Researcher: The target is an HTH merR-type domain-containing protein from a candidate division KSB1 bacterium.

Target sequence: MEKVYLTVNEASKKTSVSVHTLRYWEKVFDGILVPLRTKGNQRRYSPKDIEIIFSIKKLLKDDLYSTAGAKKILKKEK

Starting antibody Fv, numbered sequentially along each chain: VH: EVKLEESGGGLVQPGGSMKLSCVASRFTEAFLEMNWVRQSPEKGLEWVAQISDEGNGVATHYAESVKGRFTISRDDSKSSVYLQMNNLRAEDTGIYYCTGLNYQNWGQGTLVTVSA VL: DIVMTQAAPSVPVTPGESVSISCRSSKSVVSSNGNDRLYWFLQRPGQSPQLLIYRASKRLSGVPDRFSGSGSGTAFTLRISRVEAEDVGVYYCMQDTQLPITFGAGTKLELK

In silico complex, binder last:
Amino acid sequence: MEKVYLTVNEASKKTSVSVHTLRYWEKVFDGILVPLRTKGNQRRYSPKDIEIIFSIKKLLKDDLYSTAGAKKILKKEK
Amino acid sequence: EVKLEESGGGLVQPGGSMKLSCVASRFTEAFLEMNWVRQSPEKGLEWVAQISDEGNGVATHYAESVKGRFTISRDDSKSSVYLQMNNLRAEDTGIYYCTGLNYQNWGQGTLVTVSA
Amino acid sequence: DIVMTQAAPSVPVTPGESVSISCRSSKSVVSSNGNDRLYWFLQRPGQSPQLLIYRASKRLSGVPDRFSGSGSGTAFTLRISRVEAEDVGVYYCMQDTQLPITFGAGTKLELK
């Protein structure tokens, strides 16, 4: 199985999180959601990054954590 | 702190159209899920429409009473959510609020009056 | 639709007293991850609703600890200890475990 890195549009589609929200989360969850950058400065999302995005969604929408609370939880995980 | 501001309300005749705007002071996680909620003496607080990050990037949902007549949309680059209201009826009269993720931020409301 | 019922339309109170406001849902408001998606709001005269309690019992940051929520499933209570004048207004419960989002009719807290 080849490892697939996703563009921001592909990540947005897979996670159902808008591109603007993904870019915002990169700033807010710095050090946690850190997608790879190509030489052309385009974002590439690994499978781990996709898992992180799903975790952020769950913490904020389902578990109703604040952004600060979600960051604290995610920093304790790997 | 995010501040939300609704605008676009006013007086309109039955069958008319109106577009409400909700502008946030900045883009935040509030936009993961935005709702329009209206308030009238007859029905109290009533959910109207939702736009959220789900499905193919953006999902919309409507109260049965407005389905087919109202359209919720957003423009993330302007930190704005909109409510297009068509074929307005007297029962659509009320104060319309926008509210962000988990209902932590509410605007001040904009009054919509549908009267002949 | 989940019907949210607040049986008391108003509750008179003297400042310093403690009061409880009840809310019942016609169906469970527990989401698939086990959380009660039950919210309490205060609406002061002329103002928009203000979130107080989420997940049935969690206070939003900045809400005084004299406000506490309890209950689960279909029966919920908001308790206000040592009521102050600024607590006057209408208290609403709401659920968002399923669409449509639905509110209770409100319970007005009035000074005697």
């Amino acid at each position: 199985m080849e490892k697939v890195y996703l563009t921001v549009n592909e990540a947005s589609k897979k996670t159902s999180v808008s591109v603007h929200t993904l870019r915002y989360w990169e700033k807010v969850f710095d050090g946690i959601l850190v997608p790879l950058r190509t030489k052309g400065n385009q974002r590439r999302y690994s499978p781990k990054d996709i898992e992180i995005i799903f975790s952020i969604k769950k913490l904020l929408k389902d578990d109703l954590y604040s952004t600060a609370g979600a960051k604290k939880i995610l920093k304790k995980e790997k | 702190e995010v501040k939300l501001e609704e605008s676009g309300g006013g007086l309109v005749q039955p069958g008319g159209s109106m577009k409400l705007s909700c502008v946030a002071s900045r883009f935040t996680e509030a936009f993961l899920e935005m709702n329009w909620v209206r308030q009238s003496p007859e029905k109290g607080l009533e959910w109207v429409a939702q736009i959220s990050d789900e499905g193919n990037g953006v999902a919309t949902h409507y109260a049965e009473s407005v389905k087919g007549r109202f359209t919720i949309s957003r423009d993330d680059s302007k930190s704005s959510v909109y409510l297009q209201m068509n074929n307005l009826r007297a029962e659509d009269t009320g104060i319309y609020y926008c509210t962000g993720l988990n209902y932590q931020n509410w605007g001040q409301g904009t009054l919509v009056t549908v009267s002949a | 639709d989940i019907v949210m019922t607040q049986a008391a339309p108003s509750v008179p109170v003297t400042p310093g007293e403690s009061v409880s406001i009840s809310c019942r849902s016609s169906k469970s408001v527990v989401s698939s991850n086990g959380n009660d998606r039950l919210y309490w709001f205060l609406q002061r005269p002329g103002q928009s609703p203000q979130l107080l309690i989420y997940r049935a019992s969690k206070r939003l940051s900045g809400v005084p600890d004299r406000f506490s929520g309890s209950g689960s499933g279909t029966a919920f209570t908001l308790r206000i200890s040592r009521v102050e004048a600024e607590d006057v207004g209408v208290y609403y419960c709401m659920q968002d475990t399923q669409l449509p989002i639905t509110f209770g009719a409100g319970t007005k807290l009035e000074l005697k």

Modeller: All structures and binding outcomes here are computational estimates, and none has been measured.

Researcher: Evaluate the effect of the heavy-chain swaps H:E29T+H:D53S+H:G55L on affinity.

Modeller: Predicted affinity decreases. Originally, H:E29 hydrogen-bonds to target Y24 and T67, H:D53 to target S18 and T21, and the H:G55 backbone to target S16. The candidate has no reliable bound structure, and no single swap can be blamed.

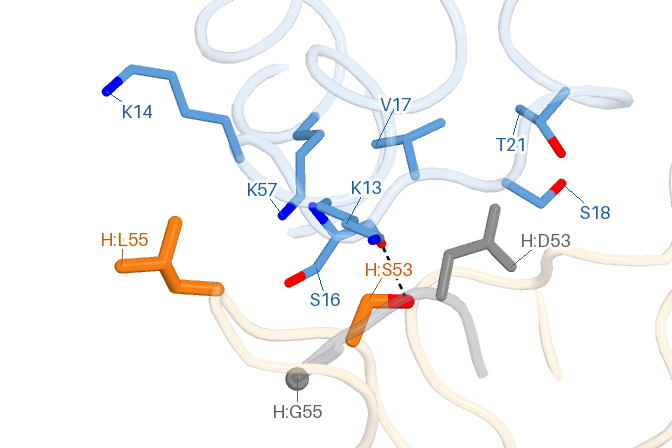
H:D53S and H:G55L near target S16, S18 and T21, with old side chains gray, new ones orange and target residues blue. Only one of the repeated predictions is pictured each time, with dashes for its possible hydrogen bonds; the text counts only contacts that most of the models share.

Researcher: Does H:T28L compromise binding relative to the starting design?

Modeller: Yes, it is predicted to. H:T28, in CDR-H1, only grazes target Y24, and with leucine the binder's placement becomes uncertain. The larger side chain may fit this loop poorly.

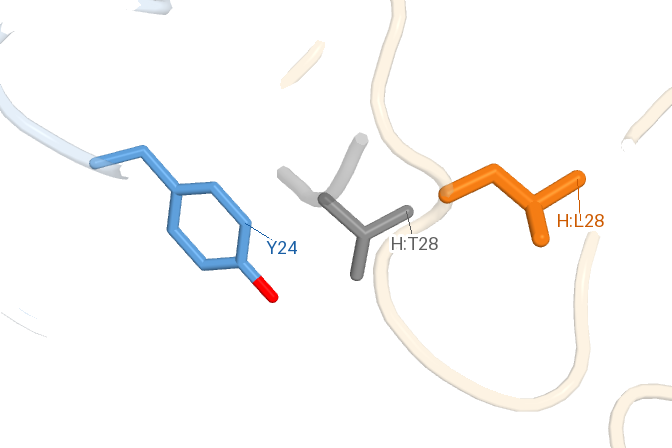
H:T28L beside target Y24.

Researcher: Where does the light-chain swap L:R55K land?

Modeller: On par with the start in the predictions, so it is not kept. Lysine preserves this CDR-L2 position's positive charge, its hydrogen bond to the target D63 backbone and its contact with target L64. Added packing against D63 brings no evident benefit.

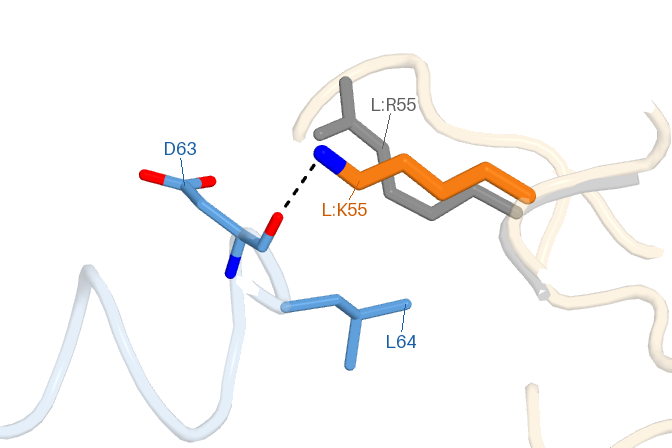
L:R55K beside target D63 and L64.

Researcher: With H:F27K, is binding tightened or loosened?

Modeller: Loosened, going by the prediction. The phenylalanine in CDR-H1 rests against target H20, T21 and Y24, whereas lysine yields no dependable complex. A flexible, charged chain is probably a poor substitute for a ring on this aromatic patch.

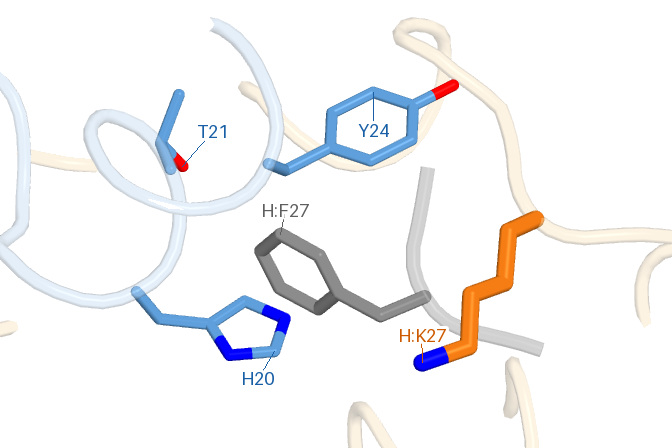
H:F27K near target H20, T21 and Y24.

Researcher: How does H:T28S affect affinity?

Modeller: Predicted affinity increases, making this the best design so far. Serine, like threonine, only brushes target Y24. Elsewhere, H:N56 gains contact with target K13, while L:R37 loses a hydrogen bond to the target K61 backbone. Given the leucine result, a small residue may help the loop settle.

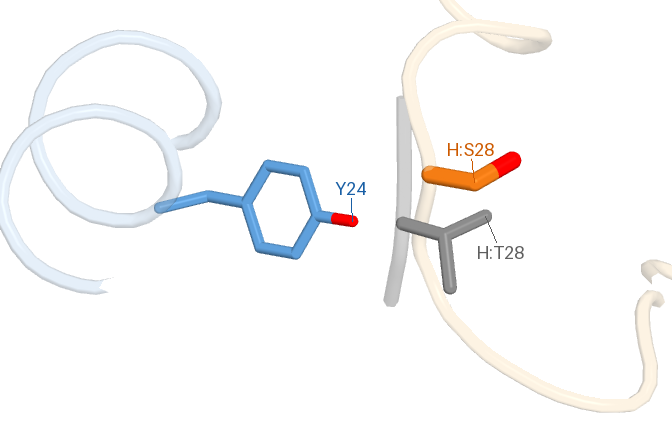
H:T28S beside target Y24.

Researcher: Does adding H:S52E+H:E54S+L:R55Y compromise binding?

Modeller: No, it is a predicted improvement, and all three carry forward. L:R55, by now salt-bridged to target D63, becomes a tyrosine that hydrogen-bonds to the target D62 backbone and lies against L64. In CDR-H2, H:52 makes no stable contact either way, and H:54 stays in light contact around target S16. H:N56 gains a bond to the target K13 backbone, while H:E29 and H:D53 lose some packing. The credit cannot be divided among the swaps.

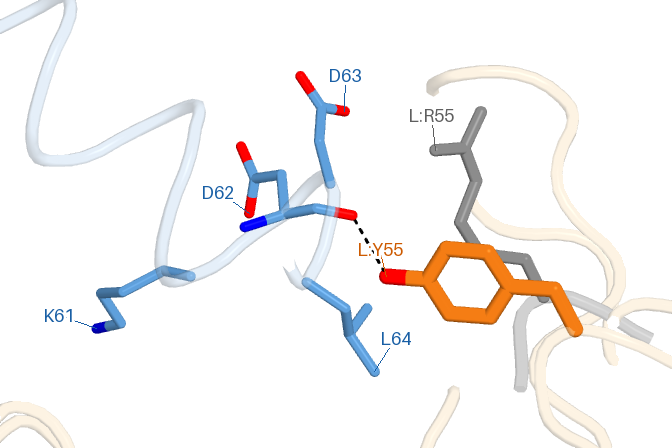
L:R55Y near target D62, D63 and L64.

Researcher: Where does H:N102G land relative to that design?

Modeller: Far above it in the predictions, so it becomes the best design so far. The CDR-H3 asparagine bonds to the backbone of target L60 and K61 and packs against L64, which glycine merely grazes. However, H:E52 now forms a salt bridge with target K61, H:S54 bonds to target S16, and H:L101 meets target L64, although H:L32 loses contact with K61. Removing the side chain plausibly lets the other residues sit better.

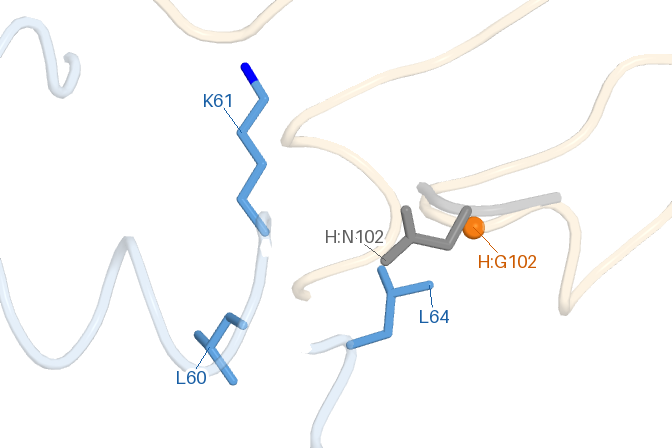
H:N102G near target L60, K61 and L64.

Researcher: Does L:Y54G tighten or loosen binding?

Modeller: It loosens predicted binding greatly. This framework tyrosine covers target L64, and glycine makes no lasting contact. The H:S54 bond to target S16 also disappears. The ring probably provides hydrophobic burial that the exposed leucine needs.

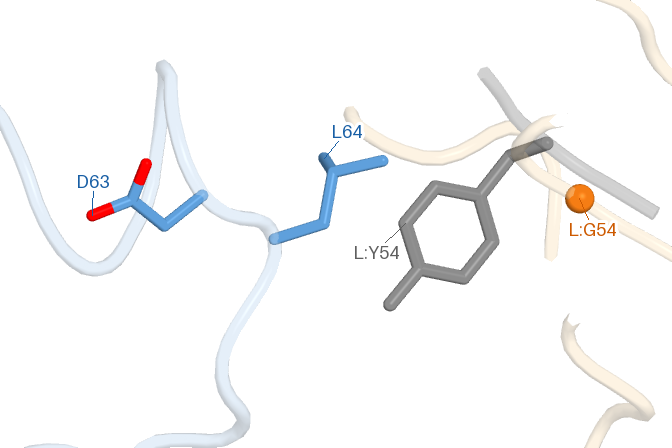
L:Y54G beside target D63 and L64.

Researcher: Evaluate the effect of H:G55D.

Modeller: Predicted affinity decreases sharply. Aspartate bonds to target S12 and the V19 backbone and touches S18, but the glycine's backbone bond to target S16 goes, as does the bond from H:S54. Glycine may allow a close approach in CDR-H2 that matters more than the new contacts.

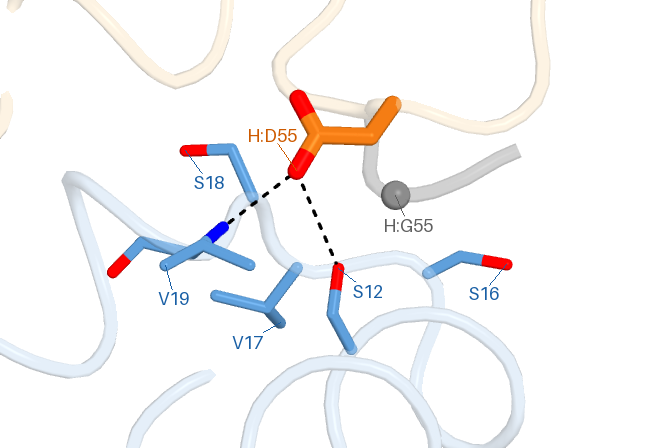
H:G55D near target S12, S16, S18 and V19.

Researcher: Does L:Y55D compromise binding?

Modeller: Yes, severely, according to the prediction. Aspartate keeps neither the tyrosine's bond to the target D62 backbone nor its packing against L64. It is probably too short, and its charge may be unwelcome near the target's acidic D62 and D63.

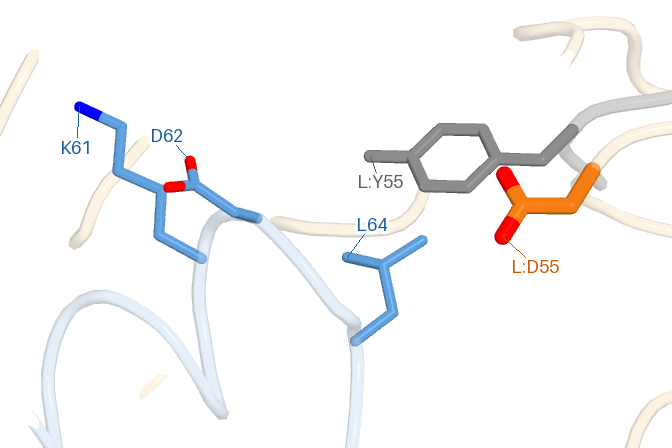
L:Y55D near target K61, D62 and L64.

Researcher: Where does H:S28N+H:E52S+L:Y55R land?

Modeller: Its predicted binding is far below the best design so far. Arginine regains the salt bridge to target D63 in place of the tyrosine's contacts, serine gives up the one to target K61, and asparagine still just skims target Y24. Despite some new packing elsewhere, hydrogen bonds to target T67 and S16 are lost. The swaps' individual effects remain unresolved.

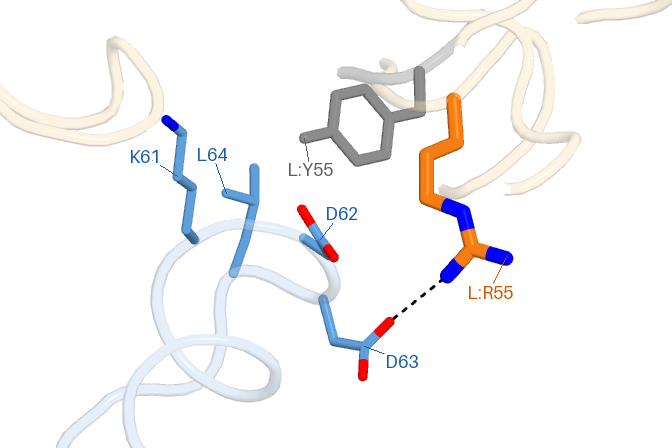
L:Y55R near target D62, D63 and L64.

Researcher: With H:S28L+H:E29I+H:L101I, is binding tightened or loosened?

Modeller: Much loosened, by the look of the prediction. Beforehand, H:E29 bonds to target T67 and H:L101 packs against target K61 and L64. Afterwards, no trustworthy complex emerges. Isoleucine cannot make glutamate's side-chain bond, and leucine at H:28 is unfavorable in the earlier candidate too, but neither is isolated here.

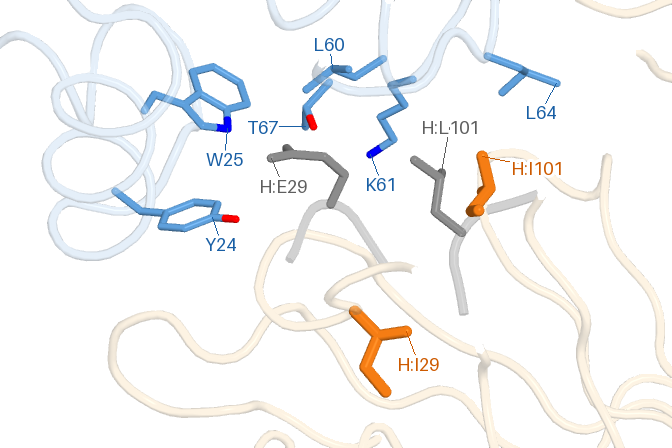
H:L101I and H:E29I near target Y24, K61, L64 and T67.

Researcher: What does H:D53N do to affinity?

Modeller: Predicted affinity falls steeply. Asparagine retains the hydrogen bonds to target S18 and T21 but no longer packs against S18. H:F27 gains contact with T21, while H:G55 and H:N56 lose their bonds to target S16. Aspartate's charge may strengthen its bonds near the start of the target helix, helping to hold CDR-H2 in place.

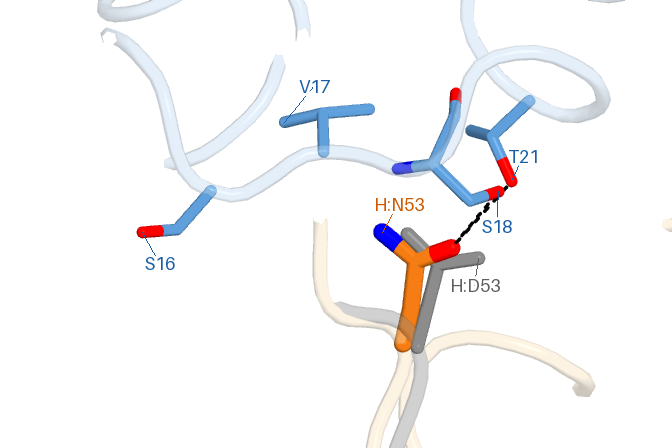
H:D53N near target S16, S18 and T21.

Researcher: Does H:S54E+H:N56E+L:N33D compromise binding?

Modeller: Yes, the predicted loss is large. H:S54 and H:N56 both bond to target S16, and H:N56 also bonds to and packs against target K13. The glutamates only graze this region, with no salt bridge to the lysine. In CDR-L1, L:33 loses its faint contact with target D62. Losing the polar network is a plausible cause, though the swaps are not separated.

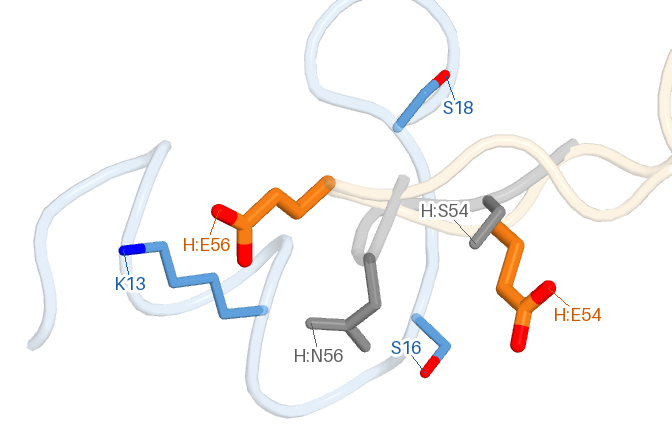
H:N56E and H:S54E near target K13, S16 and S18.

Researcher: Where does H:L32M+H:D53E+L:N33D land?

Modeller: Far below the best design so far in predicted binding. Methionine keeps contact with target W25 but trades L60 for K61, and L:33 again drops away from target D62. Glutamate preserves the bonds to target S18 and T21, yet neighboring residues lose bonds to target S16 and K13. Its extra length may displace CDR-H2, although the other swaps could contribute.

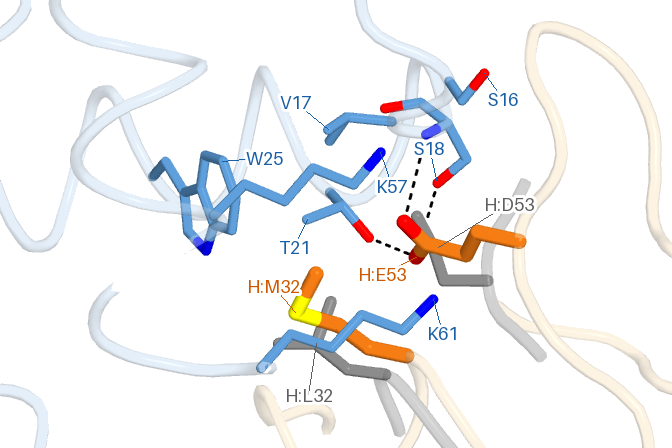
H:D53E and H:L32M near target S18, T21, W25 and K61.

Researcher: With H:F27M, is binding tightened or loosened?

Modeller: It is predicted to loosen greatly. Methionine still packs against target H20 and Y24 and even adds a bond from its backbone to Y24, so the contacts alone do not explain the drop. Together with the lysine result, it suggests that a rigid aromatic ring matters.

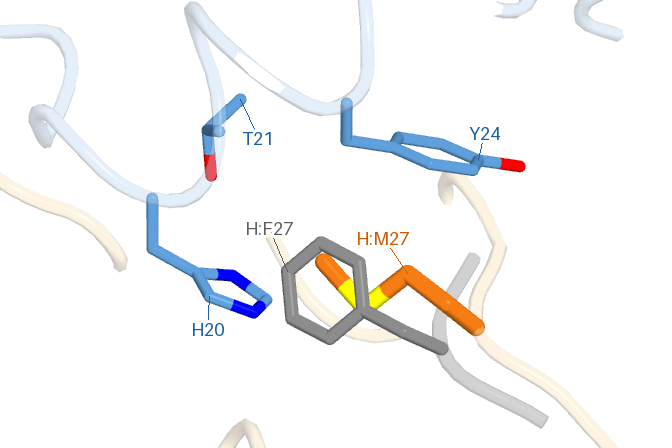
H:F27M near target H20, T21 and Y24.

Researcher: Which design is best overall?

Modeller: The one carrying H:T28S+H:S52E+H:E54S+H:N102G+L:R55Y. It has a confidently modelled interface and is predicted to bind far better than the start.

Its sequence: VH: EVKLEESGGGLVQPGGSMKLSCVASRFSEAFLEMNWVRQSPEKGLEWVAQIEDSGNGVATHYAESVKGRFTISRDDSKSSVYLQMNNLRAEDTGIYYCTGLGYQNWGQGTLVTVSA VL: DIVMTQAAPSVPVTPGESVSISCRSSKSVVSSNGNDRLYWFLQRPGQSPQLLIYYASKRLSGVPDRFSGSGSGTAFTLRISRVEAEDVGVYYCMQDTQLPITFGAGTKLELK

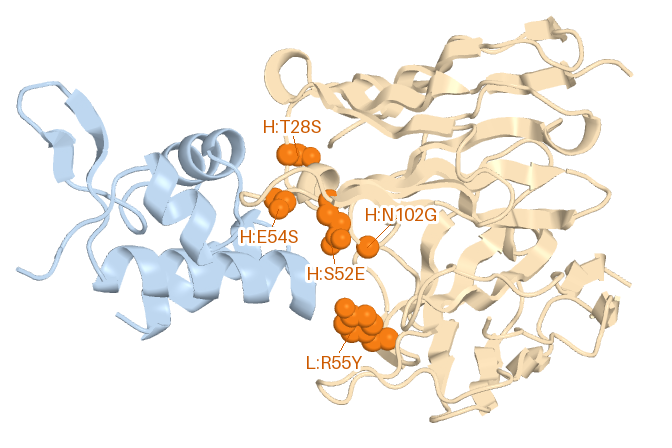
The whole final complex, with the target pale blue, the binder pale orange and side chains that differ from the start as orange spheres.

Researcher: What does this target want from a binder?

Modeller: The predictions favor phenylalanine at H:27 against target H20 and Y24, and hydrophobic cover for target L64 from L:Y54, L:Y55 and H:L101. They favor a short acidic residue at H:53 for target S18 and T21, followed by H:S54, H:G55 and H:N56 bonding to target S16. Small residues suit H:28 and H:102.

Supporting contacts, not tested singly, come from H:E52 pairing with target K61, H:E29 bonding to target T67, and H:L32 packing against target W25 and L60.

The predictions argue against replacing the aromatic rings at H:27 and L:54, putting aspartate at H:55 or L:55, adding bulk at H:28, or neutralizing H:D53. They also caution against trading the network around target S16 for new contacts elsewhere.